User: The target is a bacterial cyclic nucleotide-binding domain-containing protein: MPSPVRHAYLAPDPTAGARMHDVPELLRAVSIFRELDADELREVAGICREEKFKSAEYIFREGETGNRLYLIVEGEVRISRVVPGSGEEALAVLKAGSLFGEMAVFDRHERSTDAISNGGTTCLTISRADFEMLLDLNRELAYKILWGTVRLLSGRLRSTNDSLRSFLAMSMF

The starting design is a 66-residue minibinder: MASIDVEVEVRDEGDRLIFTINVDGREFEIVVDRDSDDGADDAQYVGFLVFLLRFAARRARRQERQ

Predicted structure:
Amino acid sequence: MPSPVRHAYLAPDPTAGARMHDVPELLRAVSIFRELDADELREVAGICREEKFKSAEYIFREGETGNRLYLIVEGEVRISRVVPGSGEEALAVLKAGSLFGEMAVFDRHERSTDAISNGGTTCLTISRADFEMLLDLNRELAYKILWGTVRLLSGRLRSTNDSLRSFLAMSMF
Amino acid sequence: MASIDVEVEVRDEGDRLIFTINVDGREFEIVVDRDSDDGADDAQYVGFLVFLLRFAARRARRQERQ
Repeated sequence: MPSPVRHAYLAPDPTAGARMHDVPELLRAVSIFRELDADELREVAGICREEKFKSAEYIFREGETGNRLYLIVEGEVRISRVVPGSGEEALAVLKAGSLFGEMAVFDRHERSTDAISNGGTTCLTISRADFEMLLDLNRELAYKILWGTVRLLSGRLRSTNDSLRSFLAMSMF
Repeated sequence: MASIDVEVEVRDEGDRLIFTINVDGREFEIVVDRDSDDGADDAQYVGFLVFLLRFAARRARRQERQ
């Protein structure tokens, strides 16, 4: 039986119907998904959940267990940390098209920062478990996402990208 | 049969974040310029890359078991 979230996610709604029909196109705007074809984008869209946050609402807090990816569709997210003796330190402001929430994998699924909605934010979220299952079941999709991530980073990084690419080509999928 | 482990360390040098990623004894260094226009996005995508590497390592271990 399909999950209630999937049905609500795809159901027509005069006030939100355009966003529901456009999720694959929203995903195409994210750099790591840019090389996915229409069917692959629909597979990713099928595990997305739309979540809305009010201005100043915490999306998650440092120290919480995290197991979701967030993609900003509209609005901004402030990534910050409380520095002892200084109060809140803003580390970054992320905008529509940005992906966040993956730093939890460094900390054994604990969030290393706060994530706070700046002025109201809409995200698409994907559970880690669902994403891992998708990657495991669709190897071509997984390769495209991995390569897209390496390609995105290789143009902005200063270490030996050729070693990384060679390792990935030999080890992956 | 050795497990493939992915370890990551982060050093904050003020204007740069230096990620040292060790995959099966092979060390990679990724430097993110915090002050660049894309620095915040870059840092998030390094985290995503580590996730993908750990996923790939787990998959490779399953394949070696046959």

How does it sit on the target?

Reply: The binder's helix lays Tyr45, Phe48, Leu49 and Leu52 against a hydrophobic surface that includes target Ile32, Leu99, Ile145 and Leu153. Salt bridges flank this patch, with binder Asp38 and Asp42 meeting target Arg156 at one end, and binder Arg58, Arg59 and Arg62 meeting target Glu132 or Asp136 at the other. The binder's strands rest on target Phe106, Leu157, Leu164 and Phe167.

All structures and binding effects here come from computation, not from measurement. Each trial is compared with the parent, meaning the best design up to that point.

User: What does Tyr45Glu do in the binder's helix?

Reply: It is expected to reduce affinity. Tyr45 lies against target Ile32, Leu99, Leu152 and Leu153. Glutamate keeps the last two and adds a hydrogen bond to target Ser31, but that probably does not repay the cost of placing a charge among leucines.

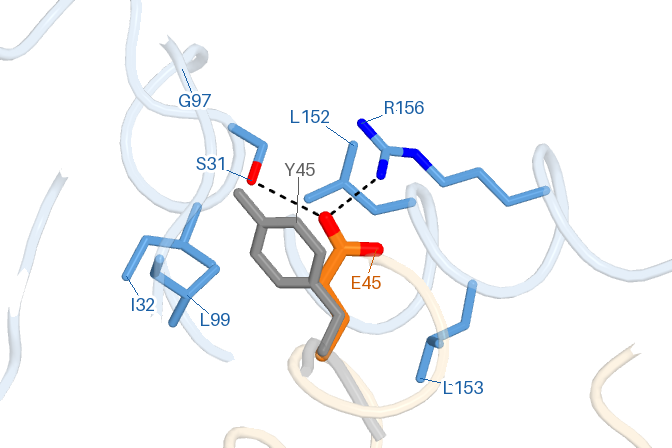
Tyr45Glu with target Ser31, Ile32, Leu99, Leu152 and Leu153, showing the old side chain in gray, the new one in orange and target residues in blue. Dashes in these pictures mark polar contacts in a single prediction; the text goes by what most predictions agree on, which may be fewer bonds.

User: And Val46Ile, next door?

Reply: Affinity is expected to fall. Both side chains touch target Leu153, so the extra carbon finds no new partner. Binder Phe19 also loses target Phe106, which may reflect a small shift, but the contacts give no clear cause.

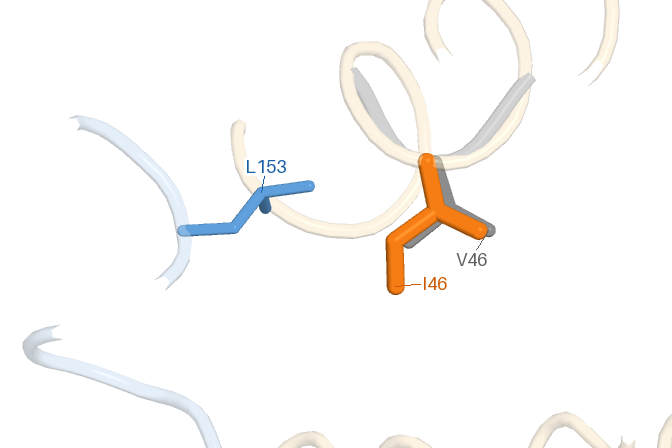
Val46Ile beside target Leu153.

User: What about Arg58Tyr, toward the helix's far end?

Reply: Little change in affinity is expected. Arg58 forms a salt bridge with target Glu132 but also sits near the like-charged target Arg128. Tyrosine makes no lasting contact, and binder Arg59 loses its bridge to target Asp136. Relief from repulsion may offset the lost attraction.

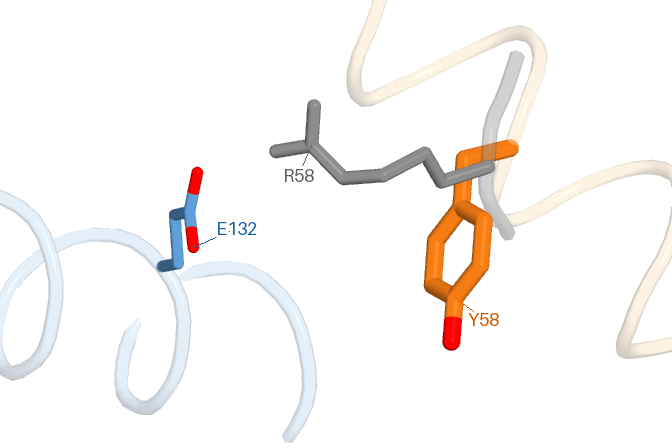
Arg58Tyr beside target Glu132.

User: How does Ala40Tyr fare?

Reply: This substitution is expected to reduce affinity. Ala40, early in the helix, only grazes target Ala92 and Leu94, whereas tyrosine presses against both and reaches target Ile79. However, binder Asp41 loses its hydrogen bond to target Ser98, so the ring may gain its contacts by displacing its neighbours.

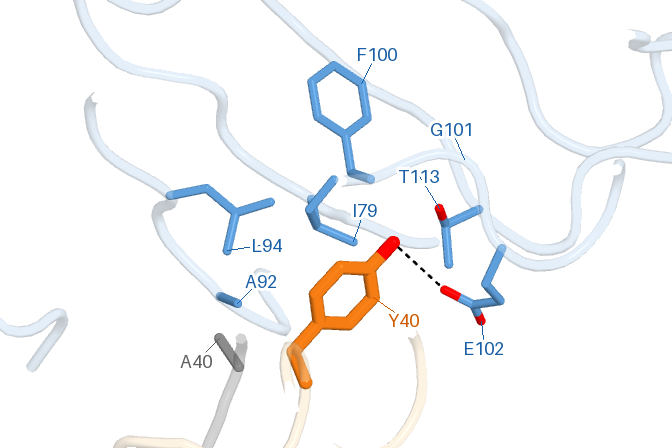
Ala40Tyr with target Ile79, Ala92 and Leu94.

User: What happens with Phe48His?

Reply: A large drop in affinity is expected. Phe48, in the middle of the helix, nestles among target Ile32, Leu69, Leu99, Glu102, Phe131, Ile145 and Thr149. With histidine, the binder cannot be placed reliably, so its new contacts are unknown. A smaller, more polar ring presumably suits this mostly hydrophobic pocket poorly.

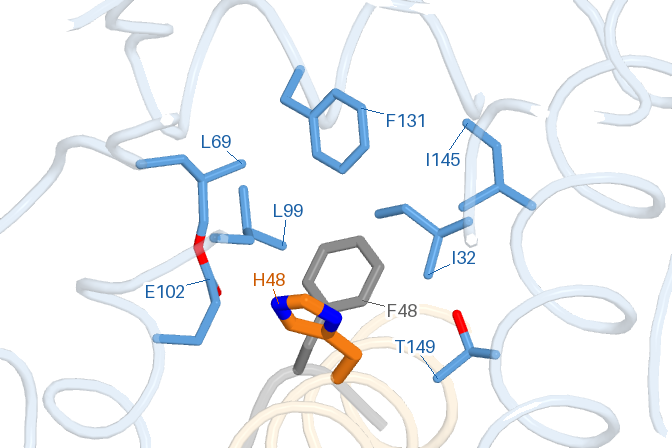
Phe48His laid onto the parent's pose, with target Ile32, Leu69, Leu99, Phe131 and Ile145.

User: And Phe48Gln at the same position?

Reply: It too is expected to reduce affinity sharply, and again there is no trustworthy binding pose. Glutamine replaces the ring with a flexible amide that needs hydrogen-bond partners. Together, the two variants suggest that the pocket favors a large nonpolar side chain.

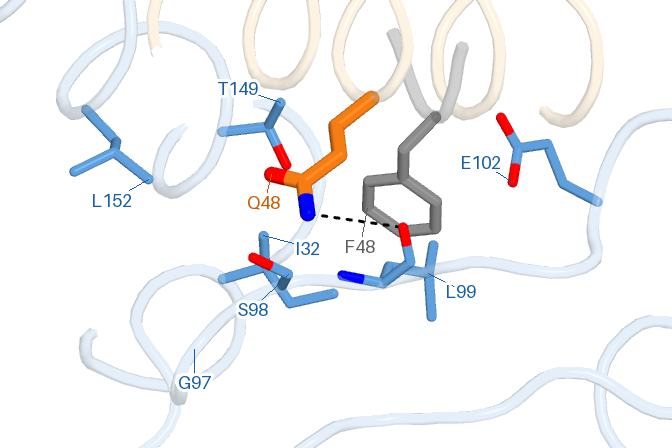
Phe48Gln with target Ile32, Leu99, Glu102 and Thr149.

User: What does Leu52Glu do, one turn along?

Reply: Expected affinity falls steeply. Leu52 sits against target Ile145, Leu146 and Thr149, while the glutamate variant's placement is uncertain. Burying a carboxylate there would strip away its water without offering a positive partner, which is the likely problem.

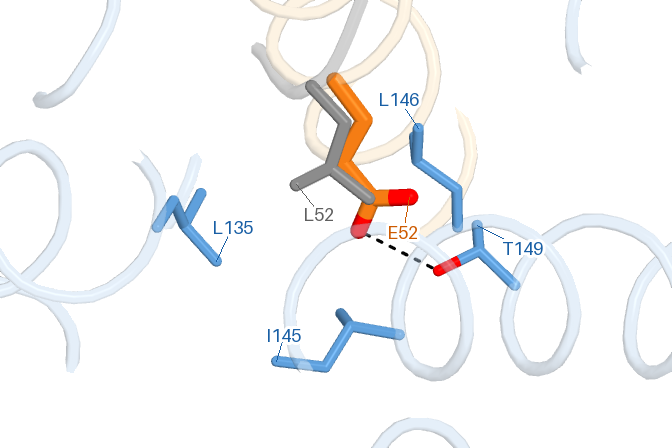
Leu52Glu with target Leu135, Ile145, Leu146 and Thr149.

User: How about Leu53Arg?

Reply: The expected effect is a large reduction in affinity. Leu53 touches target Leu168, and with arginine the prediction settles on no dependable arrangement. A long, charged side chain may fit badly in this nonpolar spot, or it may disturb the binder's own fold.

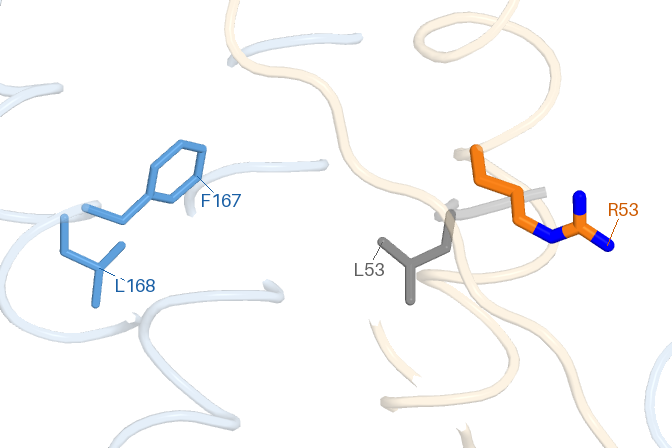
Leu53Arg with target Phe167 and Leu168.

User: What comes of Asp38Glu, at the start of the helix?

Reply: Affinity is expected to stay about the same. Asp38 forms a salt bridge with target Arg156, which the longer glutamate only brushes. Binder Asp42 also pairs with that arginine, perhaps making the bridge from position 38 dispensable.

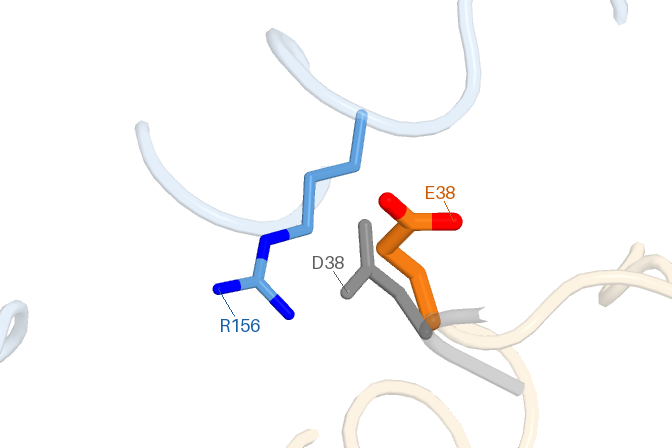
Asp38Glu beside target Arg156.

User: And Phe28Val, on the binder's third strand?

Reply: No real change in affinity is expected. Valine retains the ring's contacts with target Leu164 and Phe167, so a smaller hydrophobic group seems sufficient. Binder Leu52 slips off target Thr149 at no apparent cost.

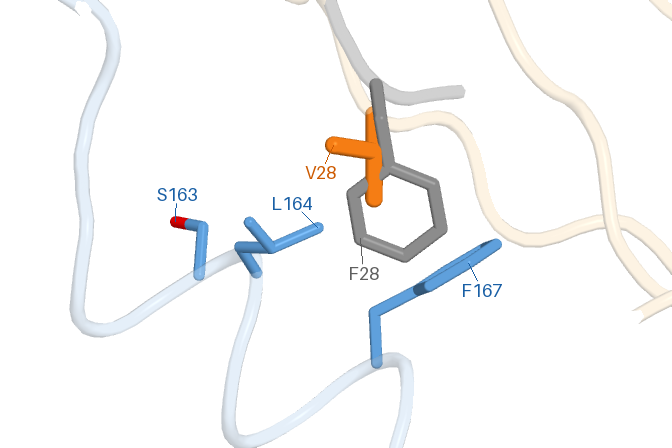
Phe28Val with target Ser163, Leu164 and Phe167.

User: What does the charge reversal Arg54Glu do?

Reply: It is expected to leave affinity essentially unchanged. Arg54 only skims target Val105, and glutamate only skims target Arg128, forming no salt bridge. This helix position appears too peripheral for its charge to matter much.

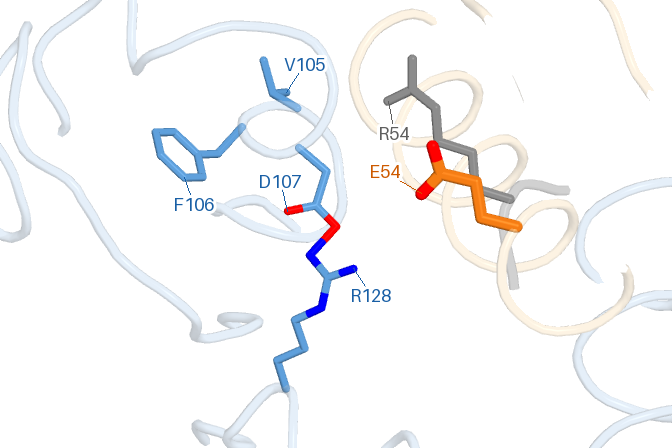
Arg54Glu with target Val105 and Arg128.

User: And Asp41Glu?

Reply: Expected affinity holds steady. Aspartate's hydrogen bond to target Ser98 becomes a simple packing contact with glutamate, while binder Ile30 picks up target Arg156. Either the hydrogen bond contributes little or the new packing makes up for it.

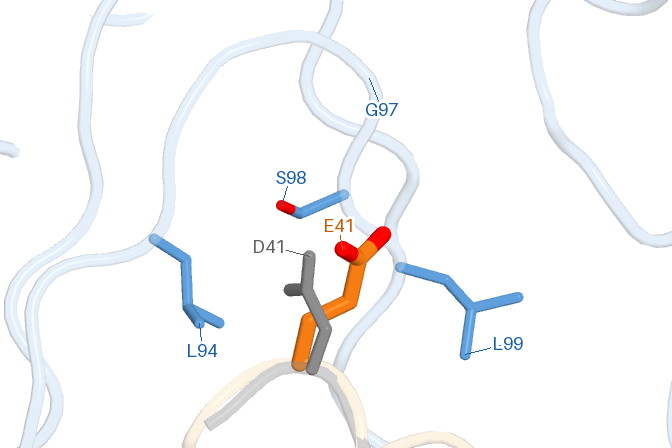
Asp41Glu with target Leu94, Ser98 and Leu99.

User: How does Gln44Arg compare with the parent?

Reply: It is expected to lower affinity. Arginine keeps glutamine's contacts with target Leu94 and Phe100 and adds target Glu102, though without a salt bridge. Meanwhile, binder Phe19, Ile30 and Asp42 lose packing against target Phe106, Leu157 and Arg156, respectively. The longer side chain may nudge the binder out of its seat.

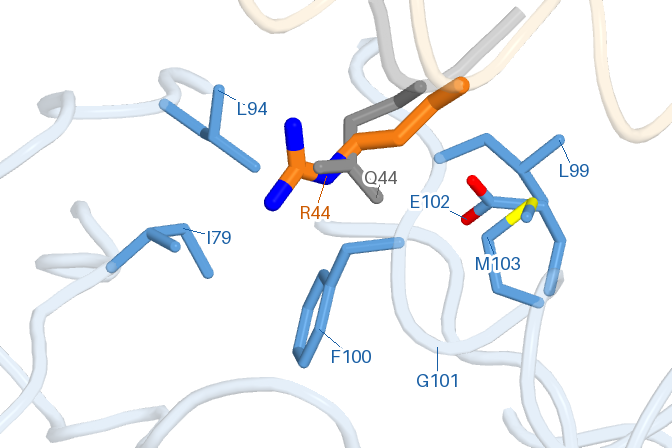
Gln44Arg with target Leu94, Phe100 and Glu102.

User: What about Phe55Arg?

Reply: A reduction in affinity is expected. Phe55, late in the helix, spans target Glu132, Leu135, Asp136 and Phe173. Arginine keeps Glu132 and forms a salt bridge with Asp136, but gives up Leu135 and Phe173. That nonpolar packing seems to be worth more than the new bridge and the polar contacts gained elsewhere.

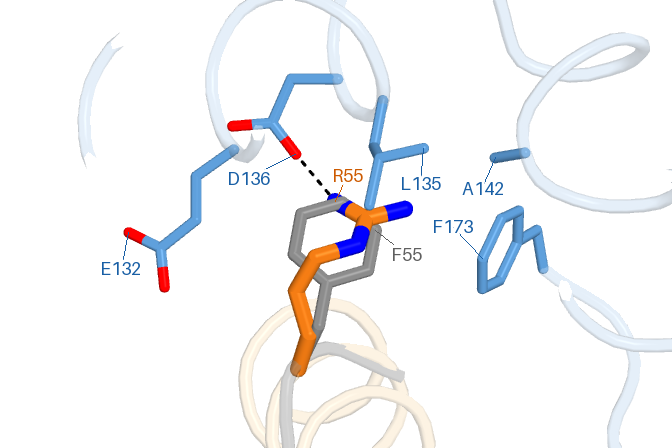
Phe55Arg with target Glu132, Leu135, Asp136 and Phe173.

User: What happens with Leu52Ile?

Reply: This substitution is expected to reduce affinity. Isoleucine keeps target Leu146 but loses target Ile145 and Thr149, although binder Gln44 gains a hydrogen bond to the backbone of target Gly101. Isoleucine branches closer to the backbone than leucine and probably fills the site less well. Taken with Leu52Glu, this suggests that both shape and hydrophobicity count here.

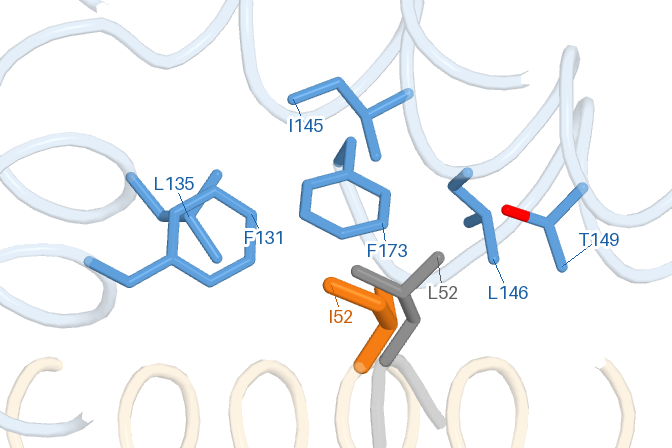
Leu52Ile with target Ile145, Leu146 and Thr149.

User: And Tyr45Leu?

Reply: It is expected to enhance affinity, and this design becomes the parent. Leucine keeps target Leu152 and Leu153 while releasing target Ile32 and Leu99, and binder Gln44 now reaches Leu99. Glutamate lost the same contacts and fared worse, so the difference probably lies in chemistry: leucine offers a compact, uncharged partner for the target's leucines.

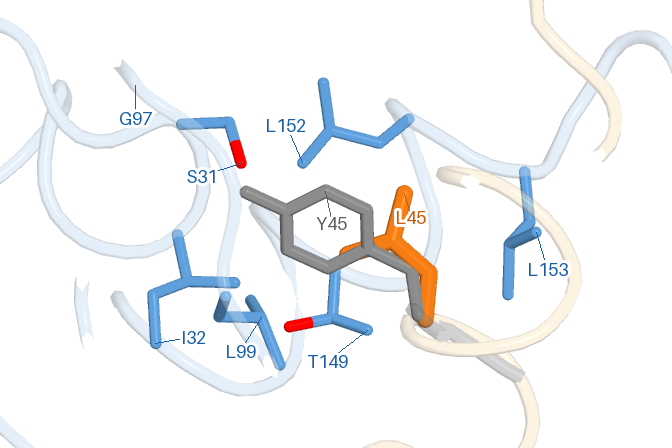
Tyr45Leu with target Ile32, Leu99, Leu152 and Leu153.

User: With Leu45 in place, what does Phe28Tyr do?

Reply: Affinity is expected to decline. In this parent, Phe28 touches target Ser163, Leu164 and Phe167. Tyrosine loses Phe167, and binder Phe48 loses target Leu69. Since valine was tolerated in the earlier parent, the added hydroxyl's polarity or length is a plausible cause.

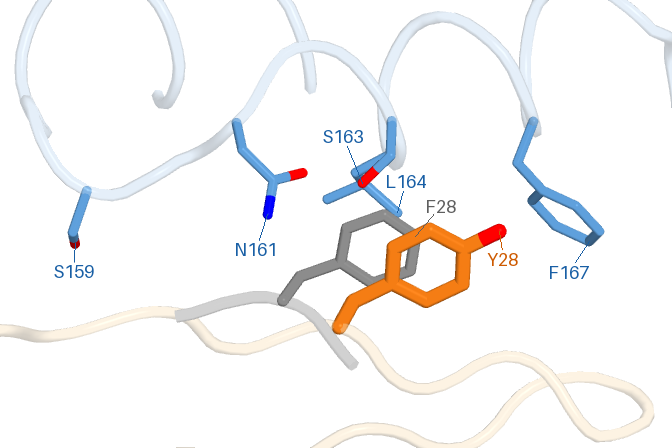
Phe28Tyr with target Ser163, Leu164 and Phe167.

User: How does Ala56Glu fare?

Reply: The substitution is expected to enhance affinity, so it joins Leu45 in the new parent. In the Leu45 design, Ala56 has no persistent target contact. Glutamate extends from the helix to form a salt bridge with target Arg139 and to lie against target Phe173. These gains apparently outweigh the loss of binder Asp38's bridge to target Arg156 and binder Gln44's contact with target Leu99. Unlike positions 45 and 52, this one offers an acid a positive partner.

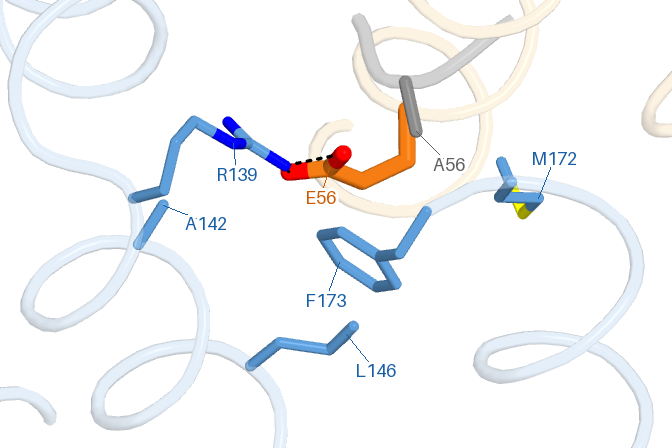
Ala56Glu with target Arg139 and Phe173.

User: What does Leu53Ile do?

Reply: It is expected to reduce affinity. In this parent, Leu53 only lightly touches target Leu146, Leu164 and Leu168. Isoleucine sits more firmly on Leu168, but binder Val8 loses target Phe106 and binder Phe48 loses target Leu69. As arginine also fared poorly, leucine's shape may help seat the helix, though its own contacts do not establish that.

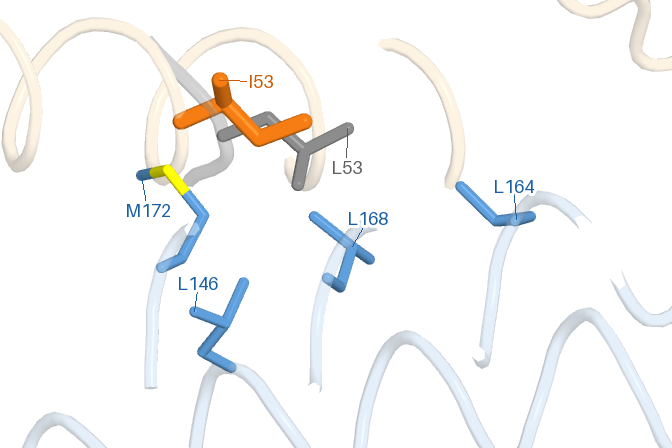
Leu53Ile with target Leu146, Leu164 and Leu168.

User: Which design is best overall?

Reply: The best is Tyr45Leu + Ala56Glu, which has a confidently modelled interface and is expected to enhance affinity greatly over the start. Its sequence is: MASIDVEVEVRDEGDRLIFTINVDGREFEIVVDRDSDDGADDAQLVGFLVFLLRFEARRARRQERQ

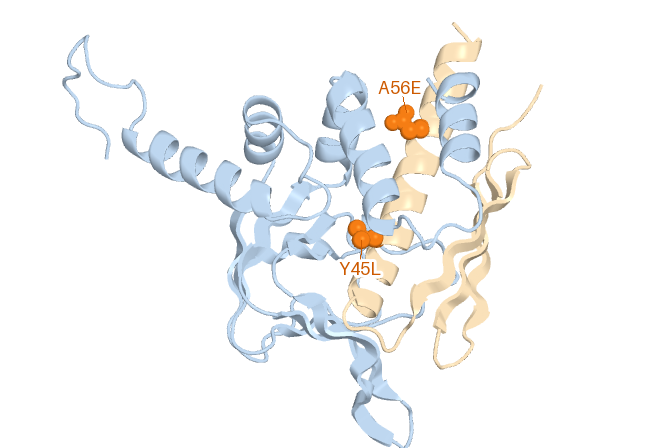
The final complex, with the target in pale blue, the binder in pale orange and the side chains that differ from the start as orange spheres.

User: What does this target want from a binder?

Reply: The predictions favor a helix with a well-fitted hydrophobic face. That means phenylalanine at binder position 48 for the pocket around target Leu99, Phe131 and Ile145, and leucine at 52 against target Ile145 and Leu146. They also favor leucine at 45 against target Leu152 and Leu153, leucine at 53, and phenylalanine at 55 beside target Leu135. On the strand, position 28 accepts either phenylalanine or valine near target Leu164.

Charge is favored at the rim where it has a partner, as with binder Glu56 and target Arg139. The final model also pairs binder Asp42 with target Arg156, and binder Arg59 and Arg62 with target Asp136, and it joins binder Glu29 and Val31 to target Arg158 and Arg156 through backbone hydrogen bonds, though no trial substitutes these residues. Binder positions 38, 41, 54 and 58 tolerate the changes tried.

The predictions argue against polar or charged side chains on the hydrophobic face, isoleucine at 46, 52 or 53, tyrosine at 28 or 40, and arginine at 44. They favor fit over added bulk, since a new local contact can come at the expense of others across the interface.